# Reshaping a nanobody against a phosphopantetheinyl transferase

The surface this nanobody covered combined a hydrophobic patch, formed by leucine, phenylalanine and tryptophan side chains from several helices, with neighbouring arginines and acidic residues. It belongs to a 4'-phosphopantetheinyl transferase domain-containing protein from Oleiagrimonas. Every structure and binding outcome here was predicted by a model rather than measured.

Target sequence: MPARASRDLSDDAVHVWRLPYRRGEGRAPLRRLLAAYLDTTSDRVQFHDGEHGRPVLRDAPTALDFNWSHSGDIALVAIARGLPQLGIDIEVSRPRPRALALAERFFAIDEHTRIAALPDTQRTDAFLRLWTAKEAVLKGLGEGLRYGLHRVAFRLVEGEPVAHAFDGPVGPPGAWQLHPLARPDFTACLAWRGAPRRVHWLHMTES

Starting nanobody: QVQLQESGGGLVQAGGSLRLSCAASGNRRELKIMGWYRQAPGKEREFVAAIAGDGFTSYADSVKGRFTISRDNAKNTVYLQMNSLKPEDTAVYYCASLLYDYWGQGTQVTVSS

Predicted starting complex, target first:
């Protein structure tokens, strides 16, 4: 079905694929998916790696942009046309006993304070919602942790990350589209800089 | 599964130096934030330093200017260069994958006066 979905990738859409992922597969699932969008075979999909190891198509005909993230046995791949500042991040739900310590060291002080005020049983979920939102924005910007996670600050409003204060080249929060996704087994966020688009959530249904 | 193995600990005189290494196995996400903690006898494990895959570093105030954390992503190895060692630095030093909370077995550092 990726070949059928690729026909529907308009300039006002973003496709987000959920794929099964197995340790050791590397980029193979990504190559197979992108091959359908490029009308080629997976062995002909070529990447350049950015400064932070993020793959970028070597020669992207028709301005095809993507970003992907995998955690545990799940991968998410965001695909769009003409959207170079596109990022996605996923983290599987598992205990993160260092969540508060990581927030203290890397998040804005207000974000850490709000997580610390939560019951212990809620801290991992709150941390992951903030973490994946920050990571999605930074990946869209082409940056990493060196940029400073405290410079891309959020609040949780009814459990969802809402941009609060952005500093530096990331620009104002209003320039970004944010699409958080939380399920019992993972937390994720899709972000891009630009105008709103329709998000098509797609699943690999082959077995 | 992540496996972490520290080396380079030992006995050193005050003012001396040691270099700790942590050989890691794991994927990029599991090893995204690596760090060192230490634990002196009868005390809680305390943060020493952290390093992200893109080279961002953070240090405890007690070691700033004396310790340097670094990593070699090609070898999946994290280093802690410890200079101007003090008896207060005596502890078991643990390598950790902080986002996923994986720990090594620790390596003893003893600083004598």
């Amino acid at each position: 079905m990726p070949a059928r979905a690729s026909r529907d990738l308009s300039d006002d859409a973003v496709h987000v694929w959920r794929l099964p992922y197995r340790r050791g597969e590397g980029r193979a699932p990504l190559r197979r998916l992108l091959a359908a969008y490029l009308d080629t075979t997976s062995d002909r999909v070529q990447f350049h790696d950015g400064e932070h190891g993020r793959p970028v198509l070597r020669d992207a005909p028709t301005a095809l942009d993507f970003n992907w993230s995998h955690s545990g046995d799940i991968a998410l791949v965001a695909i769009a046309r003409g959207l170079p500042q596109l990022g996605i991040d996923i983290e599987v739900s598992r205990p993160r006993p260092r969540a508060l310590a990581l927030a203290e060291r890397f998040f804005a002080i207000d974000e850490h304070t709000r997580i610390a005020a939560l019951p212990d049983t809620q801290r991992t979920d709150a941390f992951l919602r903030l973490w994946t939102a920050k990571e999605a924005v930074l990946k869209g910007l082409g940056e990493g942790l060196r940029y400073g996670l405290h410079r891309v600050a959020f609040r949780l409003v009814e459990g969802e990350p809402v941009a609060h204060a952005f500093d530096g080249p990331v620009g104002p929060p209003g320039a970004w589209q944010l699409h958080p996704l939380a399920r019992p087994d993972f937390t994720a966020c899709l972000a891009w800089r630009g105008a709103p688009r329709r998000v098509h959530w797609l699943h690999m249904t082959e077995s | 599964q992540v496996q972490l193995q520290e080396s380079g600990g030992g006995l050193v005189q005050a003012g001396g130096s040691l270099r700790l290494s942590c050989a890691a196995s794991g994927n990029r996400r599991e090893l995204k934030i690596m760090g060192w903690y230490r634990q002196a006898p009868g005390k809680e494990r305390e943060f020493v330093a952290a390093i992200a895959g893109d080279g961002f570093t953070s240090y405890a105030d007690s070691v700033k200017g004396r310790f340097t954390i670094s990593r070699d992503n090609a070898k999946n190895t994290v280093y802690l260069q410890m200079n101007s060692l003090k008896p207060e630095d005596t502890a078991v030093y643990y390598c950790a994958s902080l986002l996923y909370d994986y720990w090594g077995q620790g390596t003893q550092v003893t600083v004598s006066s």

Numbering runs sequentially along each chain rather than following an antibody scheme. A script made each variant by changing the reference, meaning the best binder so far, and the two were then compared.

## 1. Arg29 to Lys, Leu98 to His

In the binder's CDR1, Arg29 formed salt bridges with target Asp89 and Glu91 and hydrogen bonds to Ser69 and the backbone of His70 and Ile90. In CDR3, Leu98 rested against target Leu102.

The pair was predicted to be severely damaging. Lysine kept the salt bridges but lost the hydrogen bond to target His70, while histidine still touched Leu102. With so much preserved, the contacts did not explain the size of the drop.

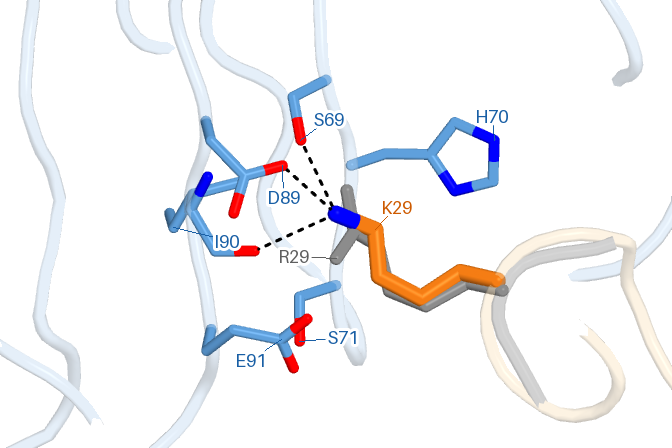
Arg29 to Lys near target Ser69, Asp89 and Glu91, with the old side chain gray, the new one orange and target residues blue. Throughout, dashed lines are the polar contacts of just the one model drawn; the text counts only contacts that most of the models share.

## 2. Arg28 to Glu, Phe56 to Gly

Binder Arg28 had no lasting contact, while Phe56 in CDR2 lay against target Phe106, Leu145 and Arg146.

This variant was also predicted to be very damaging. Glu28 gained a salt bridge with target Arg23, but Gly56 only grazed Arg146, and binder Arg29 lost its bridge to target Asp89. Removing the ring's packing may have outweighed the new charge pair.

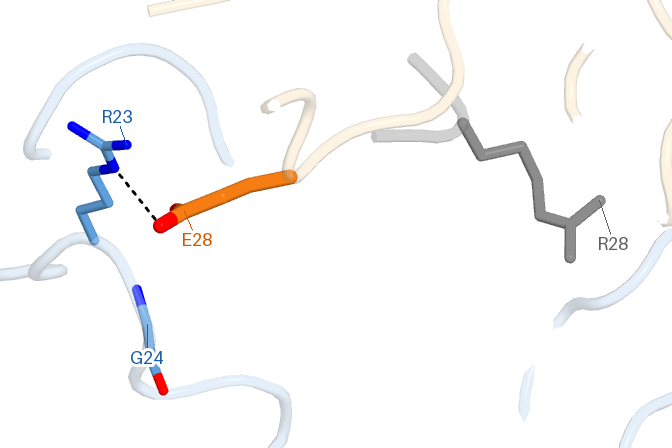
Arg28 to Glu beside target Arg23 and Gly24, with the old binder overlaid on the new pose.

## 3. Arg29 to Tyr, Leu99 to Trp

These changes replaced binder Arg29, in its acidic site, and Leu99, which nestled against target Phe127 and Trp131.

The model predicted heavy damage. Tyr29 left the acidic site for target Arg23. Trp99 kept the aromatic partners and reached Glu91, Arg96 and Leu102 as well, but binder Lys32 lost its salt bridge to target Glu135. The broader contact of tryptophan apparently could not offset the disruption in CDR1.

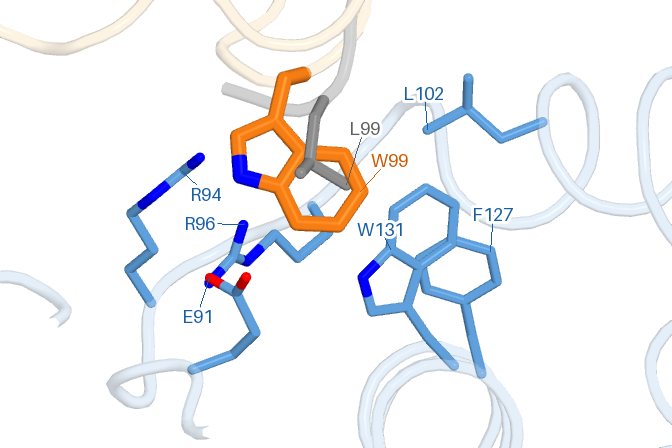
Leu99 to Trp among target Glu91, Arg96, Leu102, Phe127 and Trp131.

## 4. Ile33 to Arg, Asp101 to Ile

Binder Ile33 sat in the hydrophobic patch, touching target Leu102, Phe106, Trp131 and Leu145. Binder Asp101 lay against target Pro97.

Together, the changes were predicted to be severely damaging, and the model could not place the binder reliably. Burying a charge among hydrophobic side chains is costly, which made Arg33 a plausible cause, though it was never tested alone.

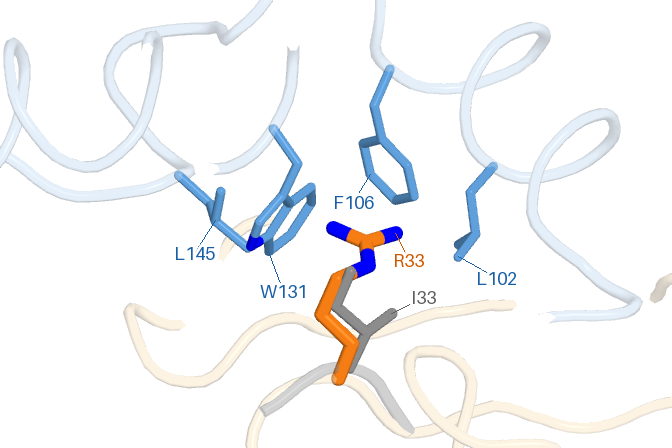
Ile33 to Arg, overlaid on the earlier pose, near target Leu102, Phe106, Trp131 and Leu145.

## 5. Arg29 to Leu

Here the only change was to binder Arg29, the partner of target Asp89 and Glu91.

On its own, it was predicted to be highly damaging. Leucine made no lasting contact, and binder Lys32 swapped target Glu135 and Leu145 for the vacated acids. This suggested that the site favored a positive partner, and that removing one pulled Lys32 out of place.

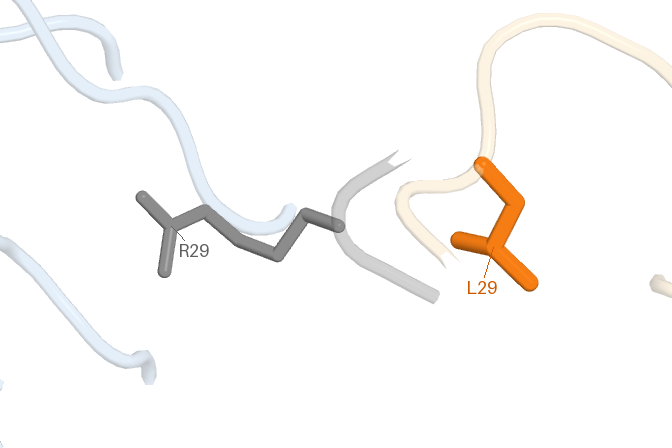
Arg29 to Leu, with the old binder overlaid on the new pose and no target residue near enough to draw.

## 6. Leu99 to Phe, Asp101 to Thr

Both changes fell in the binder's CDR3, where Leu99 met target Phe127 and Trp131 and Asp101 met Pro97.

The prediction was severely damaging, with no dependable binding position. Phenylalanine adds bulk and threonine removes a negative charge near target arginines, but without a trustworthy structure neither explanation could be checked.

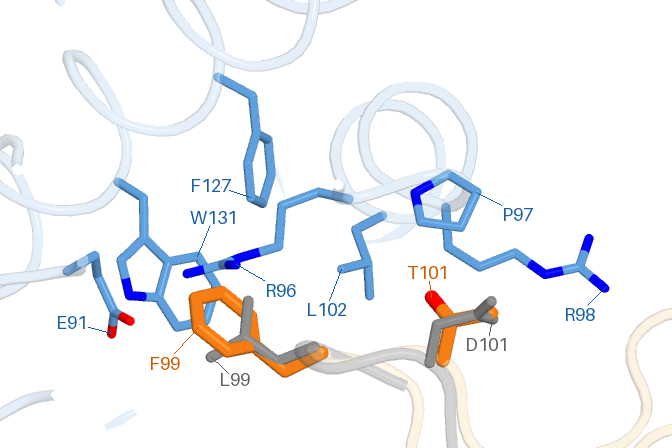
Leu99 to Phe and Asp101 to Thr near target Pro97, Arg98, Phe127 and Trp131.

## 7. Leu99 to Ile, Tyr102 to His

Binder Leu99, beside target Phe127 and Trp131, became its isomer. Binder Tyr102, which hydrogen-bonded to target Arg94, became a smaller ring.

These changes were predicted to be very damaging, leaving the binder's placement uncertain. Isoleucine branches closer to the backbone and histidine has a shorter reach, so either might have spoiled the fit.

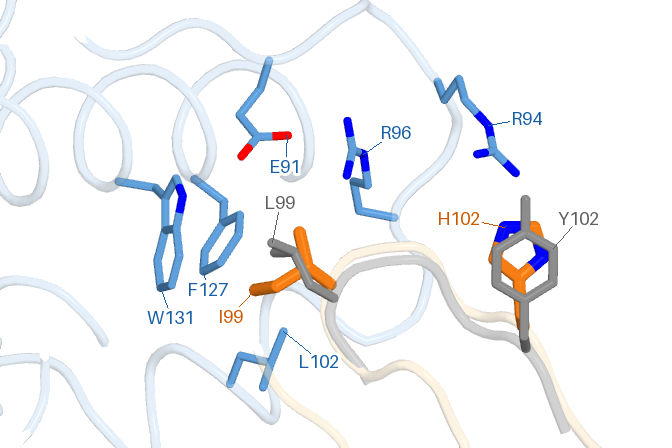
Leu99 to Ile and Tyr102 to His near target Arg94, Phe127 and Trp131.

## 8. Glu30 to Arg, Tyr102 to Leu

Binder Glu30 formed a salt bridge with target Arg23, and binder Tyr102 supplied the hydrogen bond to target Arg94.

Severe damage was predicted, and again no reliable complex emerged. Arginine would reverse the charge facing target Arg23, and a leucine side chain cannot hydrogen-bond. Either could have contributed.

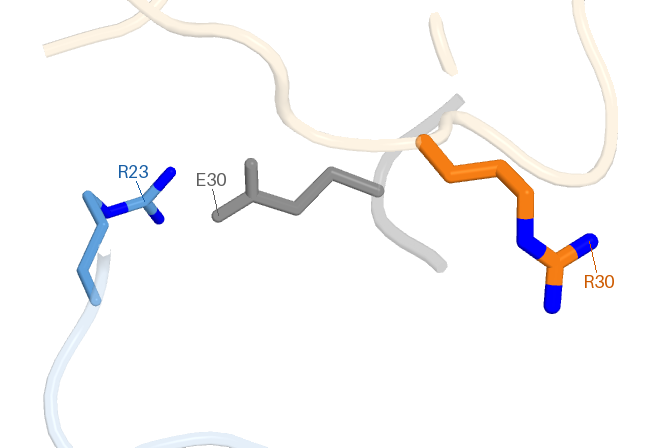
Glu30 to Arg near target Arg23, with the variant overlaid on the earlier pose.

## 9. Gly53 to Phe, Tyr100 to Asp

Binder Gly53 had no lasting contact. Binder Tyr100 hydrogen-bonded to target Ser71 and Glu91 and leaned against Arg94.

The combination was predicted to be advantageous and became the reference. Phe53 only brushed target His52, whereas Asp100 formed salt bridges with target Arg94 and Arg96, plus a backbone hydrogen bond to Arg94. These attractions probably outweighed the repulsion from nearby target Glu91, although this variant could not separate the two changes.

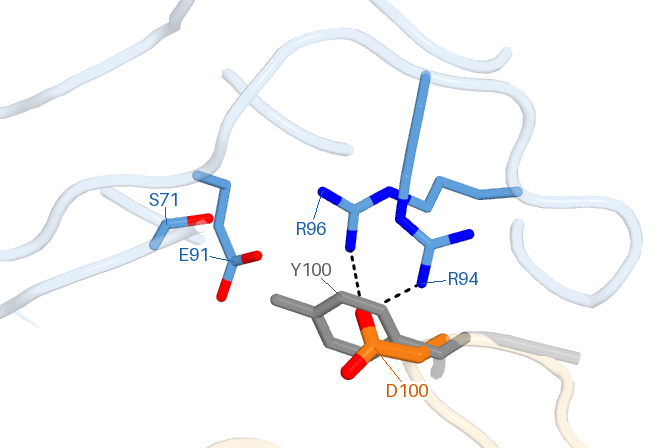
Tyr100 to Asp among target Ser71, Glu91, Arg94 and Arg96.

## 10. Tyr59 to Trp, Asp100 to Glu

Binder Tyr59 hydrogen-bonded through its backbone to target Arg105, while the new Asp100 bridged target Arg94 and Arg96.

This pair was predicted to be damaging. Trp59 made only glancing contact with target Arg105, and Glu100 kept the backbone hydrogen bond but lost the salt bridges. Glutamate's extra carbon may have put the charge in the wrong place.

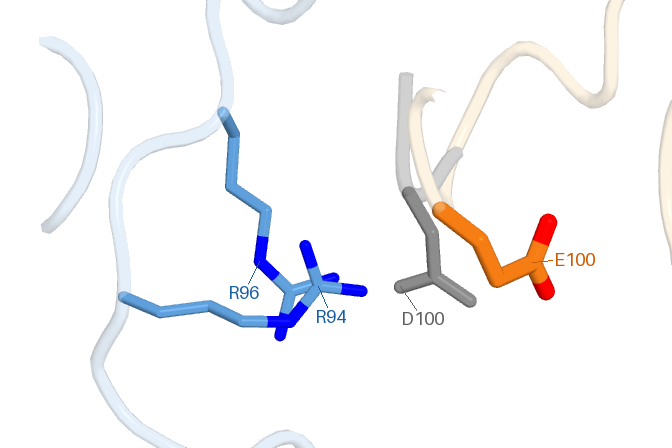
Asp100 to Glu beside target Arg94 and Arg96.

## 11. Asp100 to Arg

This change reversed the charge of binder Asp100, which sat near target Glu91 and paired with Arg94 and Arg96.

The reversal was predicted to be strongly damaging. Arg100 gained a salt bridge with target Glu91 but brought positive charge close to Arg94 and Arg96, and binder Asp101 lost a bridge to target Arg98. The target's arginines seemed to set the preferred charge here.

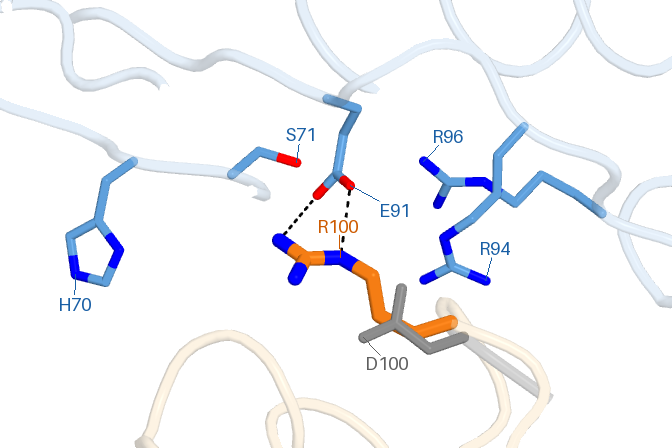
Asp100 to Arg among target Glu91, Arg94 and Arg96.

## 12. Gly55 to Val, Phe56 to His

In the binder's CDR2, Gly55 skimmed target Arg146, and Phe56 lay against Phe106, Leu145 and Arg146.

The model predicted these changes to be advantageous, and both entered the reference. Val55 settled against target Arg146. His56 kept contact with Phe106 and Arg146 and hydrogen-bonded to the backbone of Arg146 and Gly148, while binder Ala50 also reached target Phe106. A polar ring plausibly suited this boundary between hydrophobic surface and exposed backbone, though valine may have shared the credit.

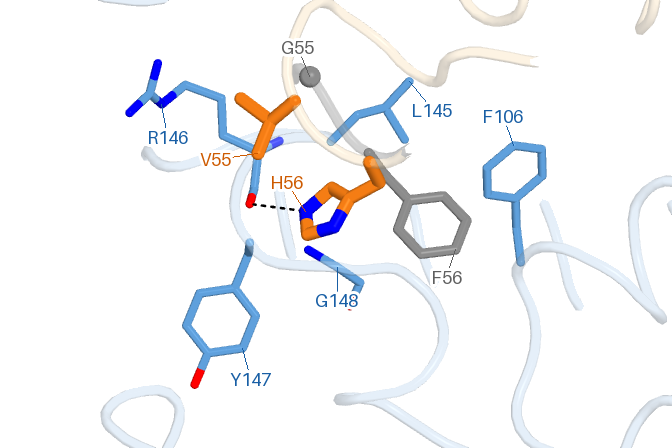
Gly55 to Val and Phe56 to His near target Phe106, Arg146 and Gly148, with the old binder overlaid on the new pose.

## 13. Ser58 to Trp

Binder Ser58, a small CDR2 residue, rested against target Arg105.

Enlarging it was predicted to be severely damaging. Trp58 contacted target Phe106 instead, while binder Ala50 lost Phe106 and binder Ile33 traded target Leu102 for Leu145. The bulky ring appeared to shift its neighbours across the hydrophobic patch.

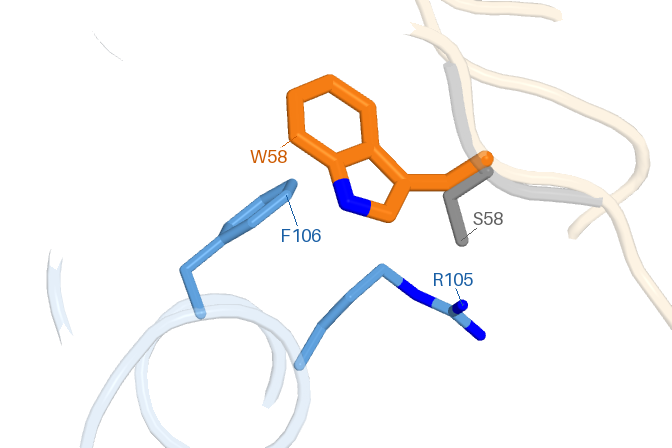
Ser58 to Trp near target Arg105 and Phe106, with the old binder overlaid on the new pose.

## 14. Arg29 to Gln, Asp101 to Met

In this reference, binder Arg29 paired with target Glu91 and hydrogen-bonded to the backbone of His70 and Ile90. Binder Asp101 touched target Pro97 and formed a salt bridge with Arg98.

The variant was predicted to be highly damaging, and its position on the target was unresolved. Each change removed a charge that had an opposite partner, a likely reason for the loss.

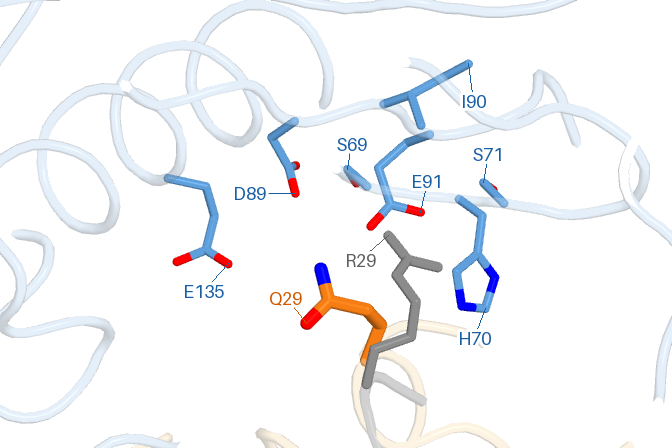
Arg29 to Gln, overlaid on the earlier pose, near target His70, Asp89, Ile90 and Glu91.

## 15. Phe53 to Gly

Binder Phe53, which now lay against target Arg146, was returned to the original glycine.

The reversion was predicted to be advantageous and was carried forward. Gly53 only grazed target Leu145, and binder Lys32 lost a salt bridge to target Asp89, so the contacts did not explain the gain. The result did suggest that Asp100 had driven the improvement in variant 9.

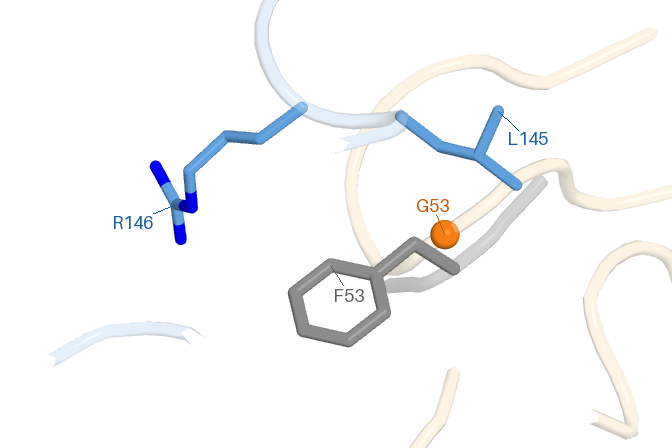
Phe53 to Gly near target Leu145 and Arg146.

## 16. His56 to Gly

Binder His56 touched target Phe106, Arg146 and Gly148 and hydrogen-bonded to the Arg146 backbone.

Removing its side chain was predicted to be damaging. Glycine kept only a faint contact with target Phe106, and binder Asp54 lost its salt bridge to target Arg146. The ring probably both filled space and steadied the surrounding loop.

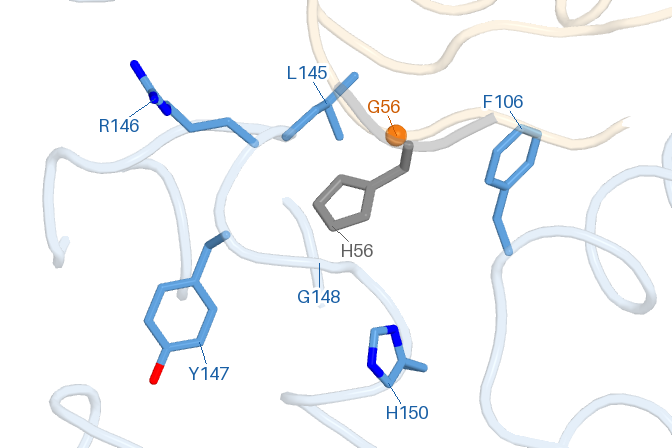
His56 to Gly near target Phe106, Arg146 and Gly148.

## 17. Val55 to Ser, Ser58 to Arg

Binder Val55 lay against target Arg146, and binder Ser58 now touched both Arg105 and Phe106 on the target.

The predicted effect was damaging. Ser55 hardly reached target Arg146, while Arg58 kept serine's partners and added a hydrogen bond to the Arg105 backbone. Lost valine packing, or extra bulk and positive charge beside a target arginine, could have outweighed that bond.

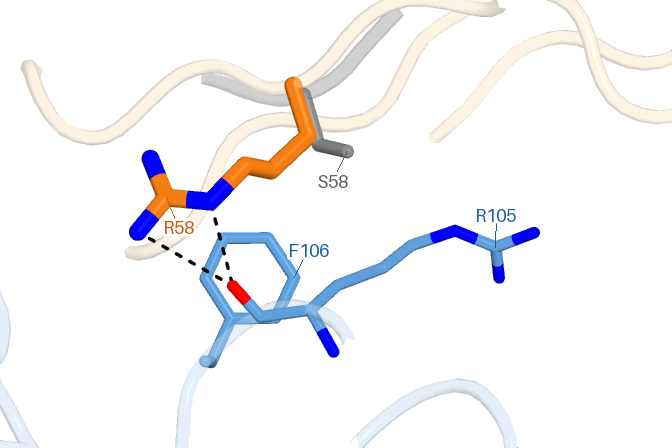
Ser58 to Arg beside target Arg105 and Phe106.

## What the target favored

The best design was variant 15, which differed from the start by Gly55 to Val, Phe56 to His and Tyr100 to Asp. It was predicted to bind far better than the starting nanobody, with a confidently modelled interface.

Final nanobody: QVQLQESGGGLVQAGGSLRLSCAASGNRRELKIMGWYRQAPGKEREFVAAIAGDVHTSYADSVKGRFTISRDNAKNTVYLQMNSLKPEDTAVYYCASLLDDYWGQGTQVTVSS

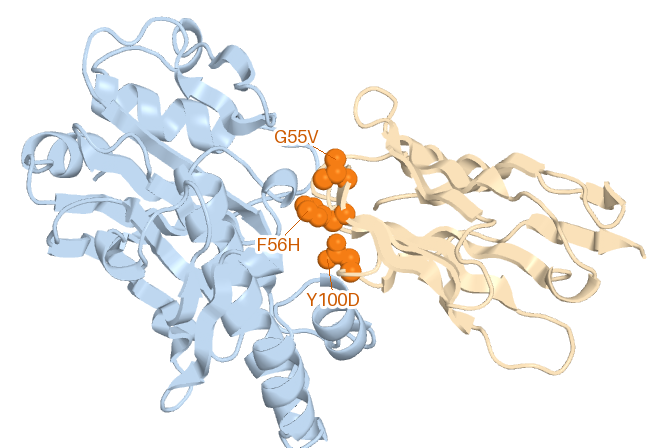
The final complex, with the target pale blue, the binder pale orange and side chains that differ from the start shown as orange spheres.

The predictions favored hydrophobic side chains at binder Ile33, Leu98 and Leu99, covering target Leu102, Phe106, Phe127 and Trp131. Those positions were only changed alongside others, so their tolerance remained uncertain. In CDR2, the preferred arrangement was valine at 55 against target Arg146, histidine at 56 for packing and backbone hydrogen bonding, and small residues at 53 and 58.

Around that core, the predictions favored matched charges. Binder Asp100 paired with target Arg94 and Arg96, Asp101 with Arg98, and Asp54 with Arg146, while binder Lys32 met target Glu135. Binder Arg29 also seemed worth keeping: every variant that replaced it fared far worse, although it held no lasting contact in the final model.

The changes to avoid, judging by these predictions, were positive charge at binder position 100, bulk at 58, loss of the ring at 56 and, more tentatively, charge in the hydrophobic patch.